# Substitutions in a minibinder against Sigma-W factor

Target, Sigma-W factor from Gammaproteobacteria (possibly a single domain): METDEELVRRALKGGNHHYGVLIQRYADYLFGLGMRLTAGNRELAEDISQQSFLKSYSYLKSFDSRKTYKYWLTGIAVNCFKDMIKKEQKYTDLEAGNEPSYVPQLEGNTGFFCLIKPLTEDEKILFTLKYIYDYQVSDLADFLDLKPGTVKSKISRALEKLK

Starting binder, 91 residues: DEYREVYKGQLQVQINKYLRSKNPLLREKAKAFLAELEKAAGSAPTGDVDKVDFSGFSESEVKSAYKAFLKLMRKAEKEAYRQEKAKKYYQ

The two are predicted to dock like this:
Amino acid sequence: METDEELVRRALKGGNHHYGVLIQRYADYLFGLGMRLTAGNRELAEDISQQSFLKSYSYLKSFDSRKTYKYWLTGIAVNCFKDMIKKEQKYTDLEAGNEPSYVPQLEGNTGFFCLIKPLTEDEKILFTLKYIYDYQVSDLADFLDLKPGTVKSKISRALEKLK
Amino acid sequence: DEYREVYKGQLQVQINKYLRSKNPLLREKAKAFLAELEKAAGSAPTGDVDKVDFSGFSESEVKSAYKAFLKLMRKAEKEAYRQEKAKKYYQ
């Protein structure tokens, strides 16, 4: 099994095939992340995944190998979420509620989606990345361009909202 | 055609996901879409999206196929949910 770094290196040499392997490797991760960040908004989660792969491909030459590809891709996805929520926040505030649908990949996550719905965008990111994906406070500070103390404070406030 | 491979990879992943769905309506919709994609590509009807020859499609055509598939499956998921609720009333 090729490493992410080897796949990136080959993709940069004109191997579009190898970027396809990265998509296969991380598609479920990005979709799951988007679903959790959006509290179950399927369409927005699909958009986050699509934009994340487009941006990752477009900026592949800028990949910082001091971090893992997964870490780098996660940072892109967080920024995509923030950008899309600003646009969708306006639209979503006018259209209350989501239509029920069957989501077989994420059966058993309905409680989590309801739990985080009252959280702000930053709180959703911090709570999800810390408790579902085990990122450290320093990683979260980097993803959101916040001081570690601010990250800790926001996590504490998110926990108070969740009882 | 800079992003053609990105849309192709995403389409392949999505079709494969629904071909493995435990819900038969979702599997059937994915199979039907793949069959149409195979026809449009002039590819053999293998039932394997990874064997479809996308070389005859432009980036915009692959993007359109990907978005069409997502739209189809979102609609199918709403239908699957309605069918599951209806079963409760007849069982």

The site combined a largely hydrophobic patch (target Y19, I23, F53, L54 and Y57), a charged helical stretch (target R42, E43, E46 and D47) and a loop (target E99 to Q105). Binder helix 1 lay along the patch, while helix 3 ran past the charged stretch to the loop.

All structures and binding effects were computed, and none was tested by experiment. Each mutant was built on and compared with the reference, meaning the best design up to that point.

## Around target R42

E77->K was predicted to bind far worse than the starting design. Binder E77, in helix 3, had formed a salt bridge with target R42, and had met target Y102 through both packing and a backbone hydrogen bond. The mutant could not be placed reliably, so its contacts were unknown. Repulsion between the lysine and target R42 was a plausible cause, and the substitution was dropped.

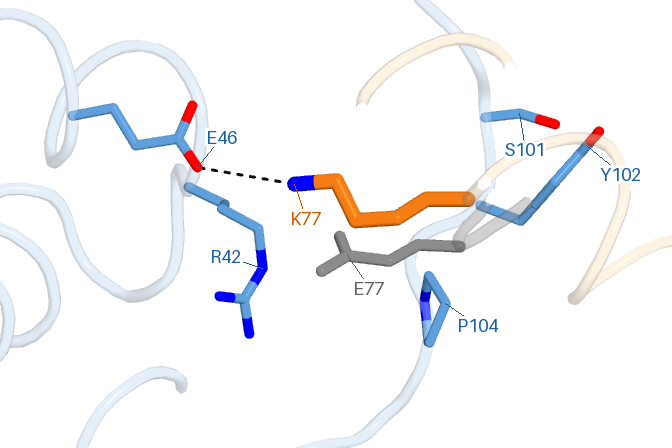
Binder E77->K near target R42, E46 and Y102, with the old side chain in gray, the new one in orange and target residues in blue. Here and below, any dashes link polar atoms that lie close in one sampled model; the text follows the consensus of the predictions, so the two can differ.

With Y18->R, computed binding went down. The tyrosine in binder helix 1 had hydrogen-bonded to target R42, whereas the arginine brought a second positive charge close to it, probably an unfavorable pairing. Binder K17 also lost touch with target Q105, and binder N23 with target Y102. The reference kept its tyrosine.

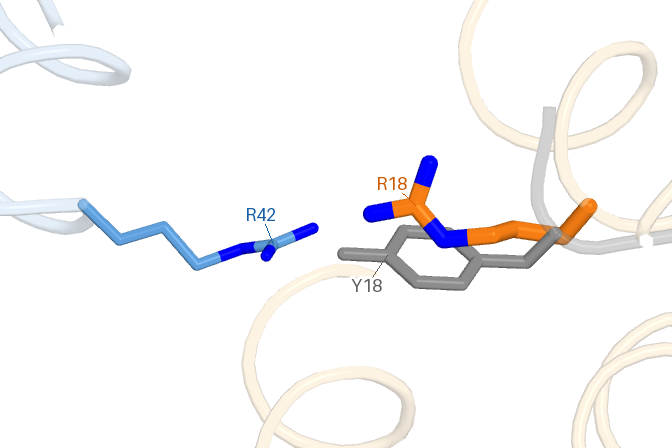
Binder Y18->R beside target R42.

## The hydrophobic patch and outlying contacts

Y3->Q + L70->I had a negative predicted effect and was set aside. Binder Y3 had rested on target L54 and Y57 and hydrogen-bonded to S58, while binder L70, in helix 3, had leaned on target E46. No dependable binding arrangement emerged. Glutamine removed an aromatic surface and isoleucine moved a branch closer to the backbone, so either could have disturbed the packing.

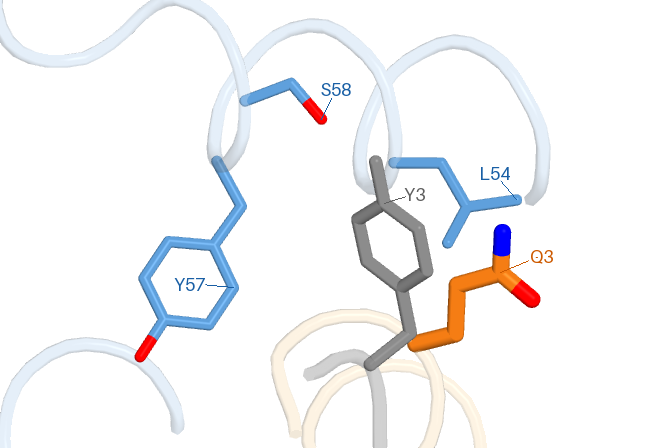
Binder Y3->Q with target L54, Y57 and S58.

Computed binding fell sharply for V6->L + L70->N, which left the reference unchanged. Binder V6 had nestled among target Y19, F53, L54 and Y57. The mutant's position was uncertain, but leucine may have been too long for that pocket. Alternatively, the short, polar asparagine may have been a poor replacement for binder L70 against target E46.

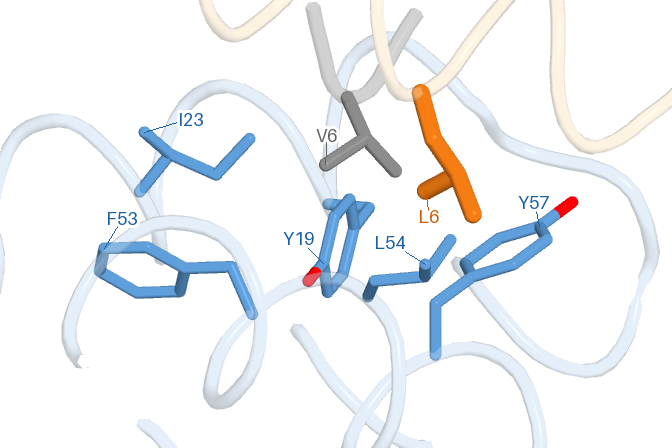
Binder V6->L among target Y19, I23, F53, L54 and Y57.

Y7->V + Q10->F was predicted to be highly damaging and was discarded. In helix 1, binder Y7 had covered target Q50 and L54, and binder Q10 had touched target F53. The modeled complex was too uncertain to show new contacts. Valine might have left a gap, or the rigid phenylalanine ring might have crowded the patch.

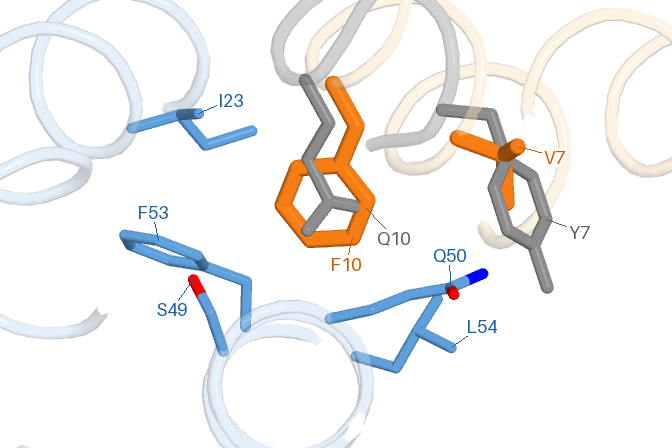
Binder Y7->V + Q10->F with target I23, Q50, F53 and L54.

N23->S was predicted to be tolerated, with about the same binding. The asparagine, in a binder loop, had lain against target Y102, while the shorter serine found no lasting partner. Target Y102 also lost its packing with binder L26 and its backbone hydrogen bond with binder E77, and binder K17 lost its hydrogen bond to target Q105. These contacts apparently mattered little in this setting. With no gain, the reference retained N23.

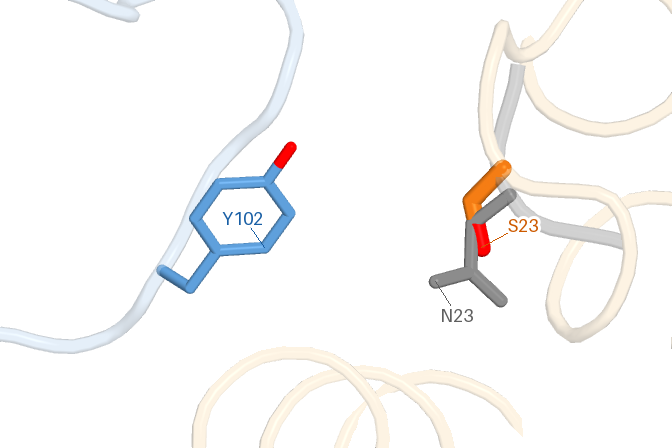
Binder N23->S next to target Y102.

For E2->I + Y3->L, the predicted effect was strongly negative. Binder E2, just ahead of helix 1, and binder Y3 had both lain against target Y57. The mutant had no trustworthy placement and was not kept. As with glutamine earlier, losing the ring at binder position 3 was a possible cause, although neither replacement was tested alone.

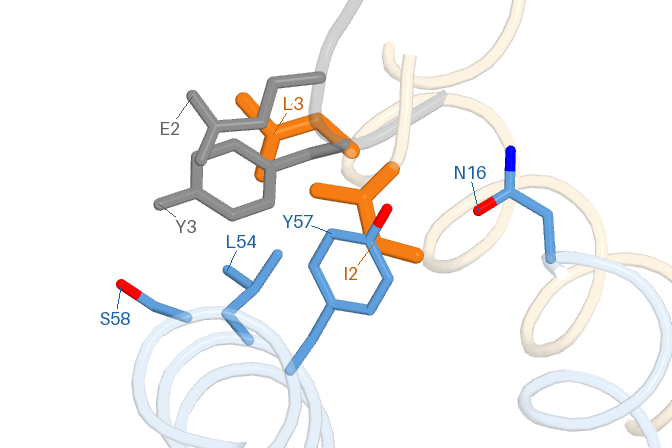
Binder E2->I + Y3->L, laid onto the earlier design's pose, with target N16, L54, Y57 and S58.

G9->F was predicted to bind better. The glycine in binder helix 1 had only grazed target I23, but the new ring reached target N16, G20 and I23. It probably filled open space over target G20, which has no side chain, and replacing glycine may also have steadied the binder helix. Elsewhere, binder K67 gained a salt bridge to target D47, while binder K17 and N23 parted from target Q105 and Y102, respectively. This mutant became the reference.

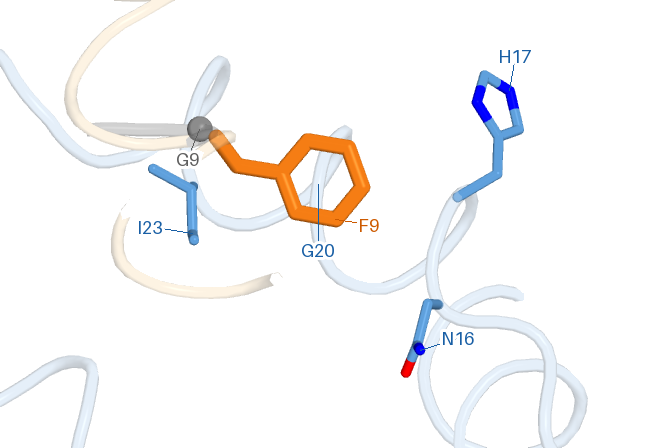
Binder G9->F with target N16, H17, G20 and I23.

## Helix 3 and its partners along the site

Computed binding went up with Y3->F + E77->S, and both substitutions were carried forward. Binder F3 still sat on target L54 and Y57, so the lost hydrogen bond to target S58 appeared dispensable. Binder S77 replaced the salt bridge to target R42 with a hydrogen bond and made a backbone hydrogen bond with target Y102. Binder N23 and L26 regained target Y102 and binder K78 packed against target E99, though binder Q10 left target F53. The small serine may have let the target loop settle closer, but neither substitution could be credited alone.

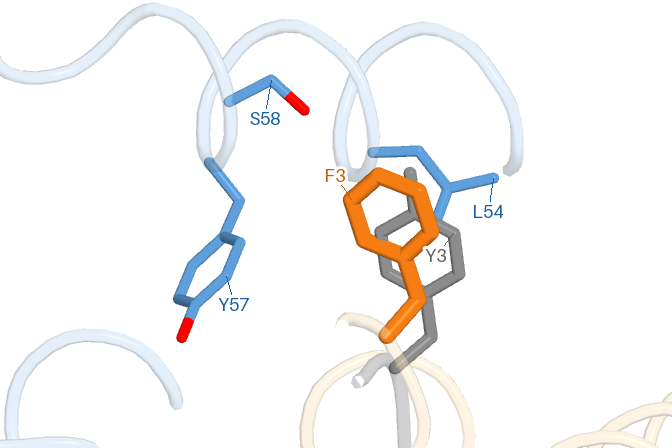
Binder Y3->F with target L54, Y57 and S58.

L70->K + Y81->F was predicted to bind much worse and was rejected. Binder K70 kept the leucine's contact with target E46 and added a salt bridge to target D47 and a hydrogen bond to target Q50. Binder F81 covered target P100, S101 and Y102, as the tyrosine had. Although binder V6 slipped off target F53, the contacts did not explain so large a drop. The cost of partly burying a lysine was one possibility.

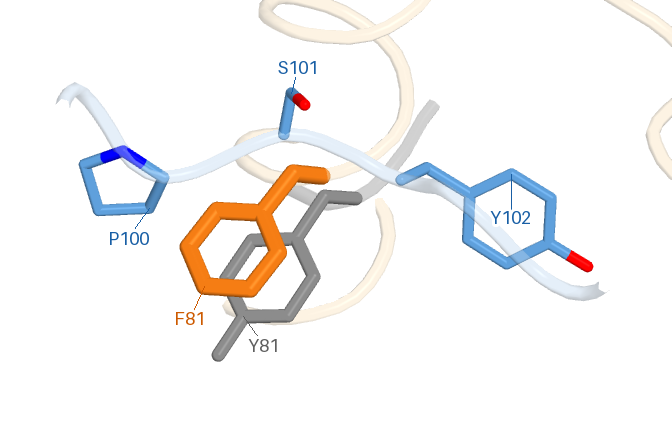
Binder Y81->F against target P100, S101 and Y102.

N23->L + R74->H sent computed binding steeply down, so the reference stood. Binder L23 preserved the contact with target Y102. Binder R74 had packed along target R42, E43 and E46 and formed salt bridges with both glutamates, whereas the shorter, mostly neutral histidine touched only R42. Losing those bridges was a likely cause, though it was not isolated. Binder V6, A80 and R82 also lost their respective contacts with target F53, Y102 and E99.

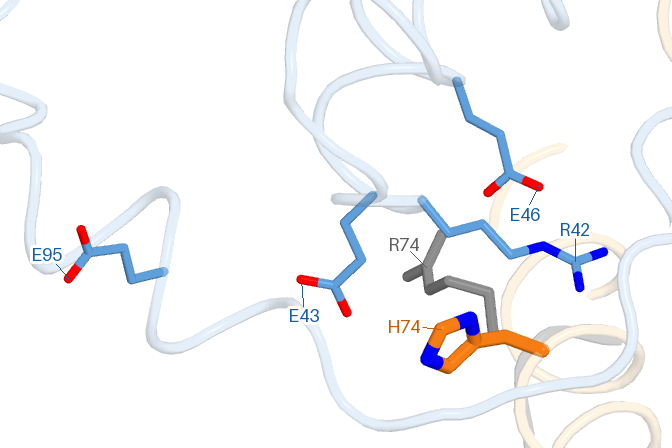
Binder R74->H with target R42, E43 and E46.

S77->N was predicted to be damaging. The asparagine pressed against target R42, but the serine's hydrogen bond to that residue and the backbone bond to target Y102 were both gone. Renewed contact between binder Q10 and target F53 did not make up the difference. Serine seemed to suit the local geometry better and stayed in the reference.

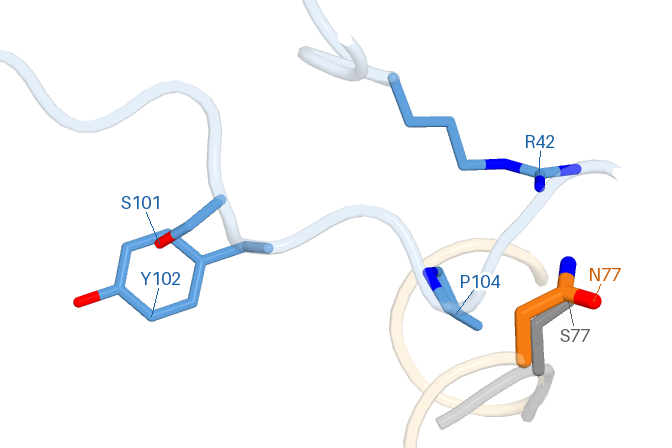
Binder S77->N near target R42, S101 and Y102.

Q10->M + K78->T was predicted to be advantageous and became the new reference. Binder M10 kept the glutamine's contacts with target I23 and Q50 and also reached target F53. A flexible, nonpolar side chain plausibly suited this hydrophobic surface. In helix 3, binder T78 touched target E99, as the lysine had.

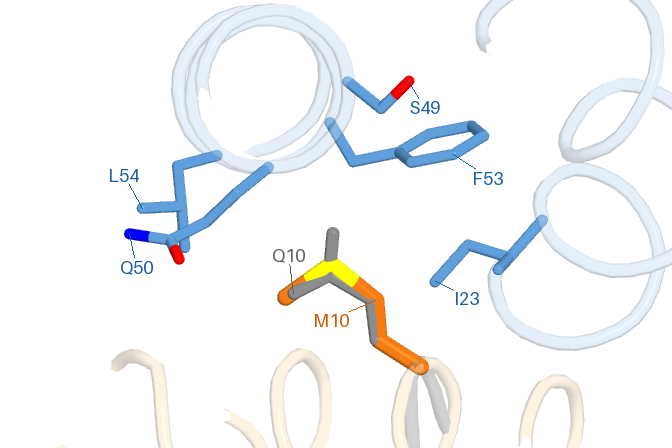
Binder Q10->M among target I23, Q50 and F53.

The reversal T78->K left computed binding essentially unchanged, and the reference kept T78. The lysine stayed against target E99 and added a salt bridge to it, while binder S77 gained a hydrogen bond to the backbone of target Y102. Neither brought a clear benefit. Since the two residues performed alike at position 78, the preceding gain most likely came from binder M10.

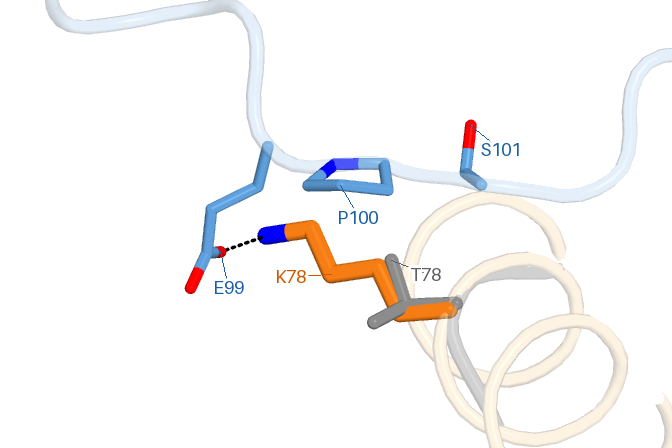
Binder T78->K with target E99, P100 and S101.

## The C-terminal end of helix 1

K17->I had a large negative predicted effect and was not adopted. In the reference, binder K17 had formed a salt bridge with target D28. The mutant could not be positioned with any certainty. A branched, uncharged side chain presumably lacked both the reach and the polarity for this part of the target.

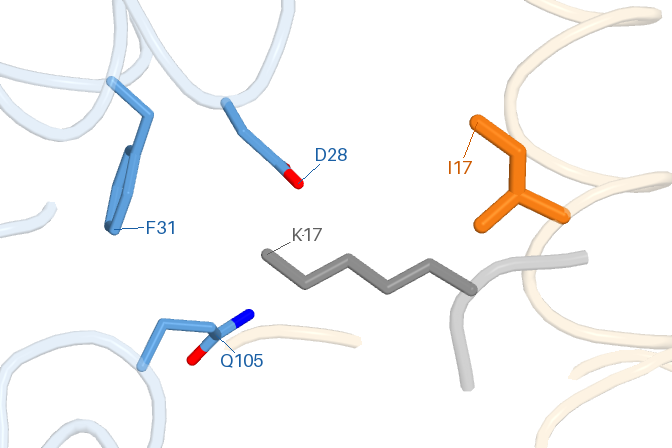
Binder K17->I near target D28, F31 and Q105.

## The whole interface

The best design carried Y3->F + G9->F + Q10->M + E77->S + K78->T. It was predicted to bind far better than the starting design, and its interface was modeled with confidence.

Final binder: DEFREVYKFMLQVQINKYLRSKNPLLREKAKAFLAELEKAAGSAPTGDVDKVDFSGFSESEVKSAYKAFLKLMRKASTEAYRQEKAKKYYQ

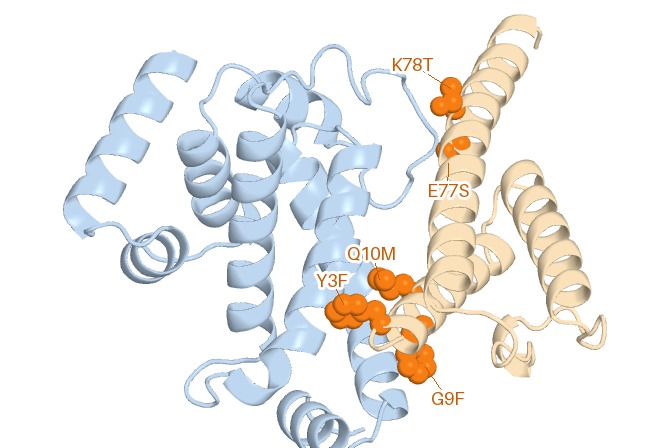
The final complex, with the target in pale blue, the binder in pale orange and the side chains that differ from the start as orange spheres.

Along the target's hydrophobic patch, the predictions favored nonpolar side chains of fitting shape on binder helix 1. The clearest cases were phenylalanine at position 9, over target G20, and flexible methionine at position 10, between target I23 and F53. Paired substitutions suggested, less firmly, keeping aromatic rings at binder positions 3 and 7 and a compact valine at 6.

Across the polar part of the site, the predictions favored binder K17 opposite target D28 and binder R74 opposite target E43 and E46. Target R42 was best served by the neutral hydroxyl residues Y18 and S77 of the binder. Binder L70 was worth retaining, although it was only replaced alongside other changes, while binder position 23 accepted asparagine or serine and position 78 threonine or lysine. The predictions argued against placing positive charge beside target R42, removing the binder charges that faced target D28, E43 and E46, or assuming that an added salt bridge would improve a design.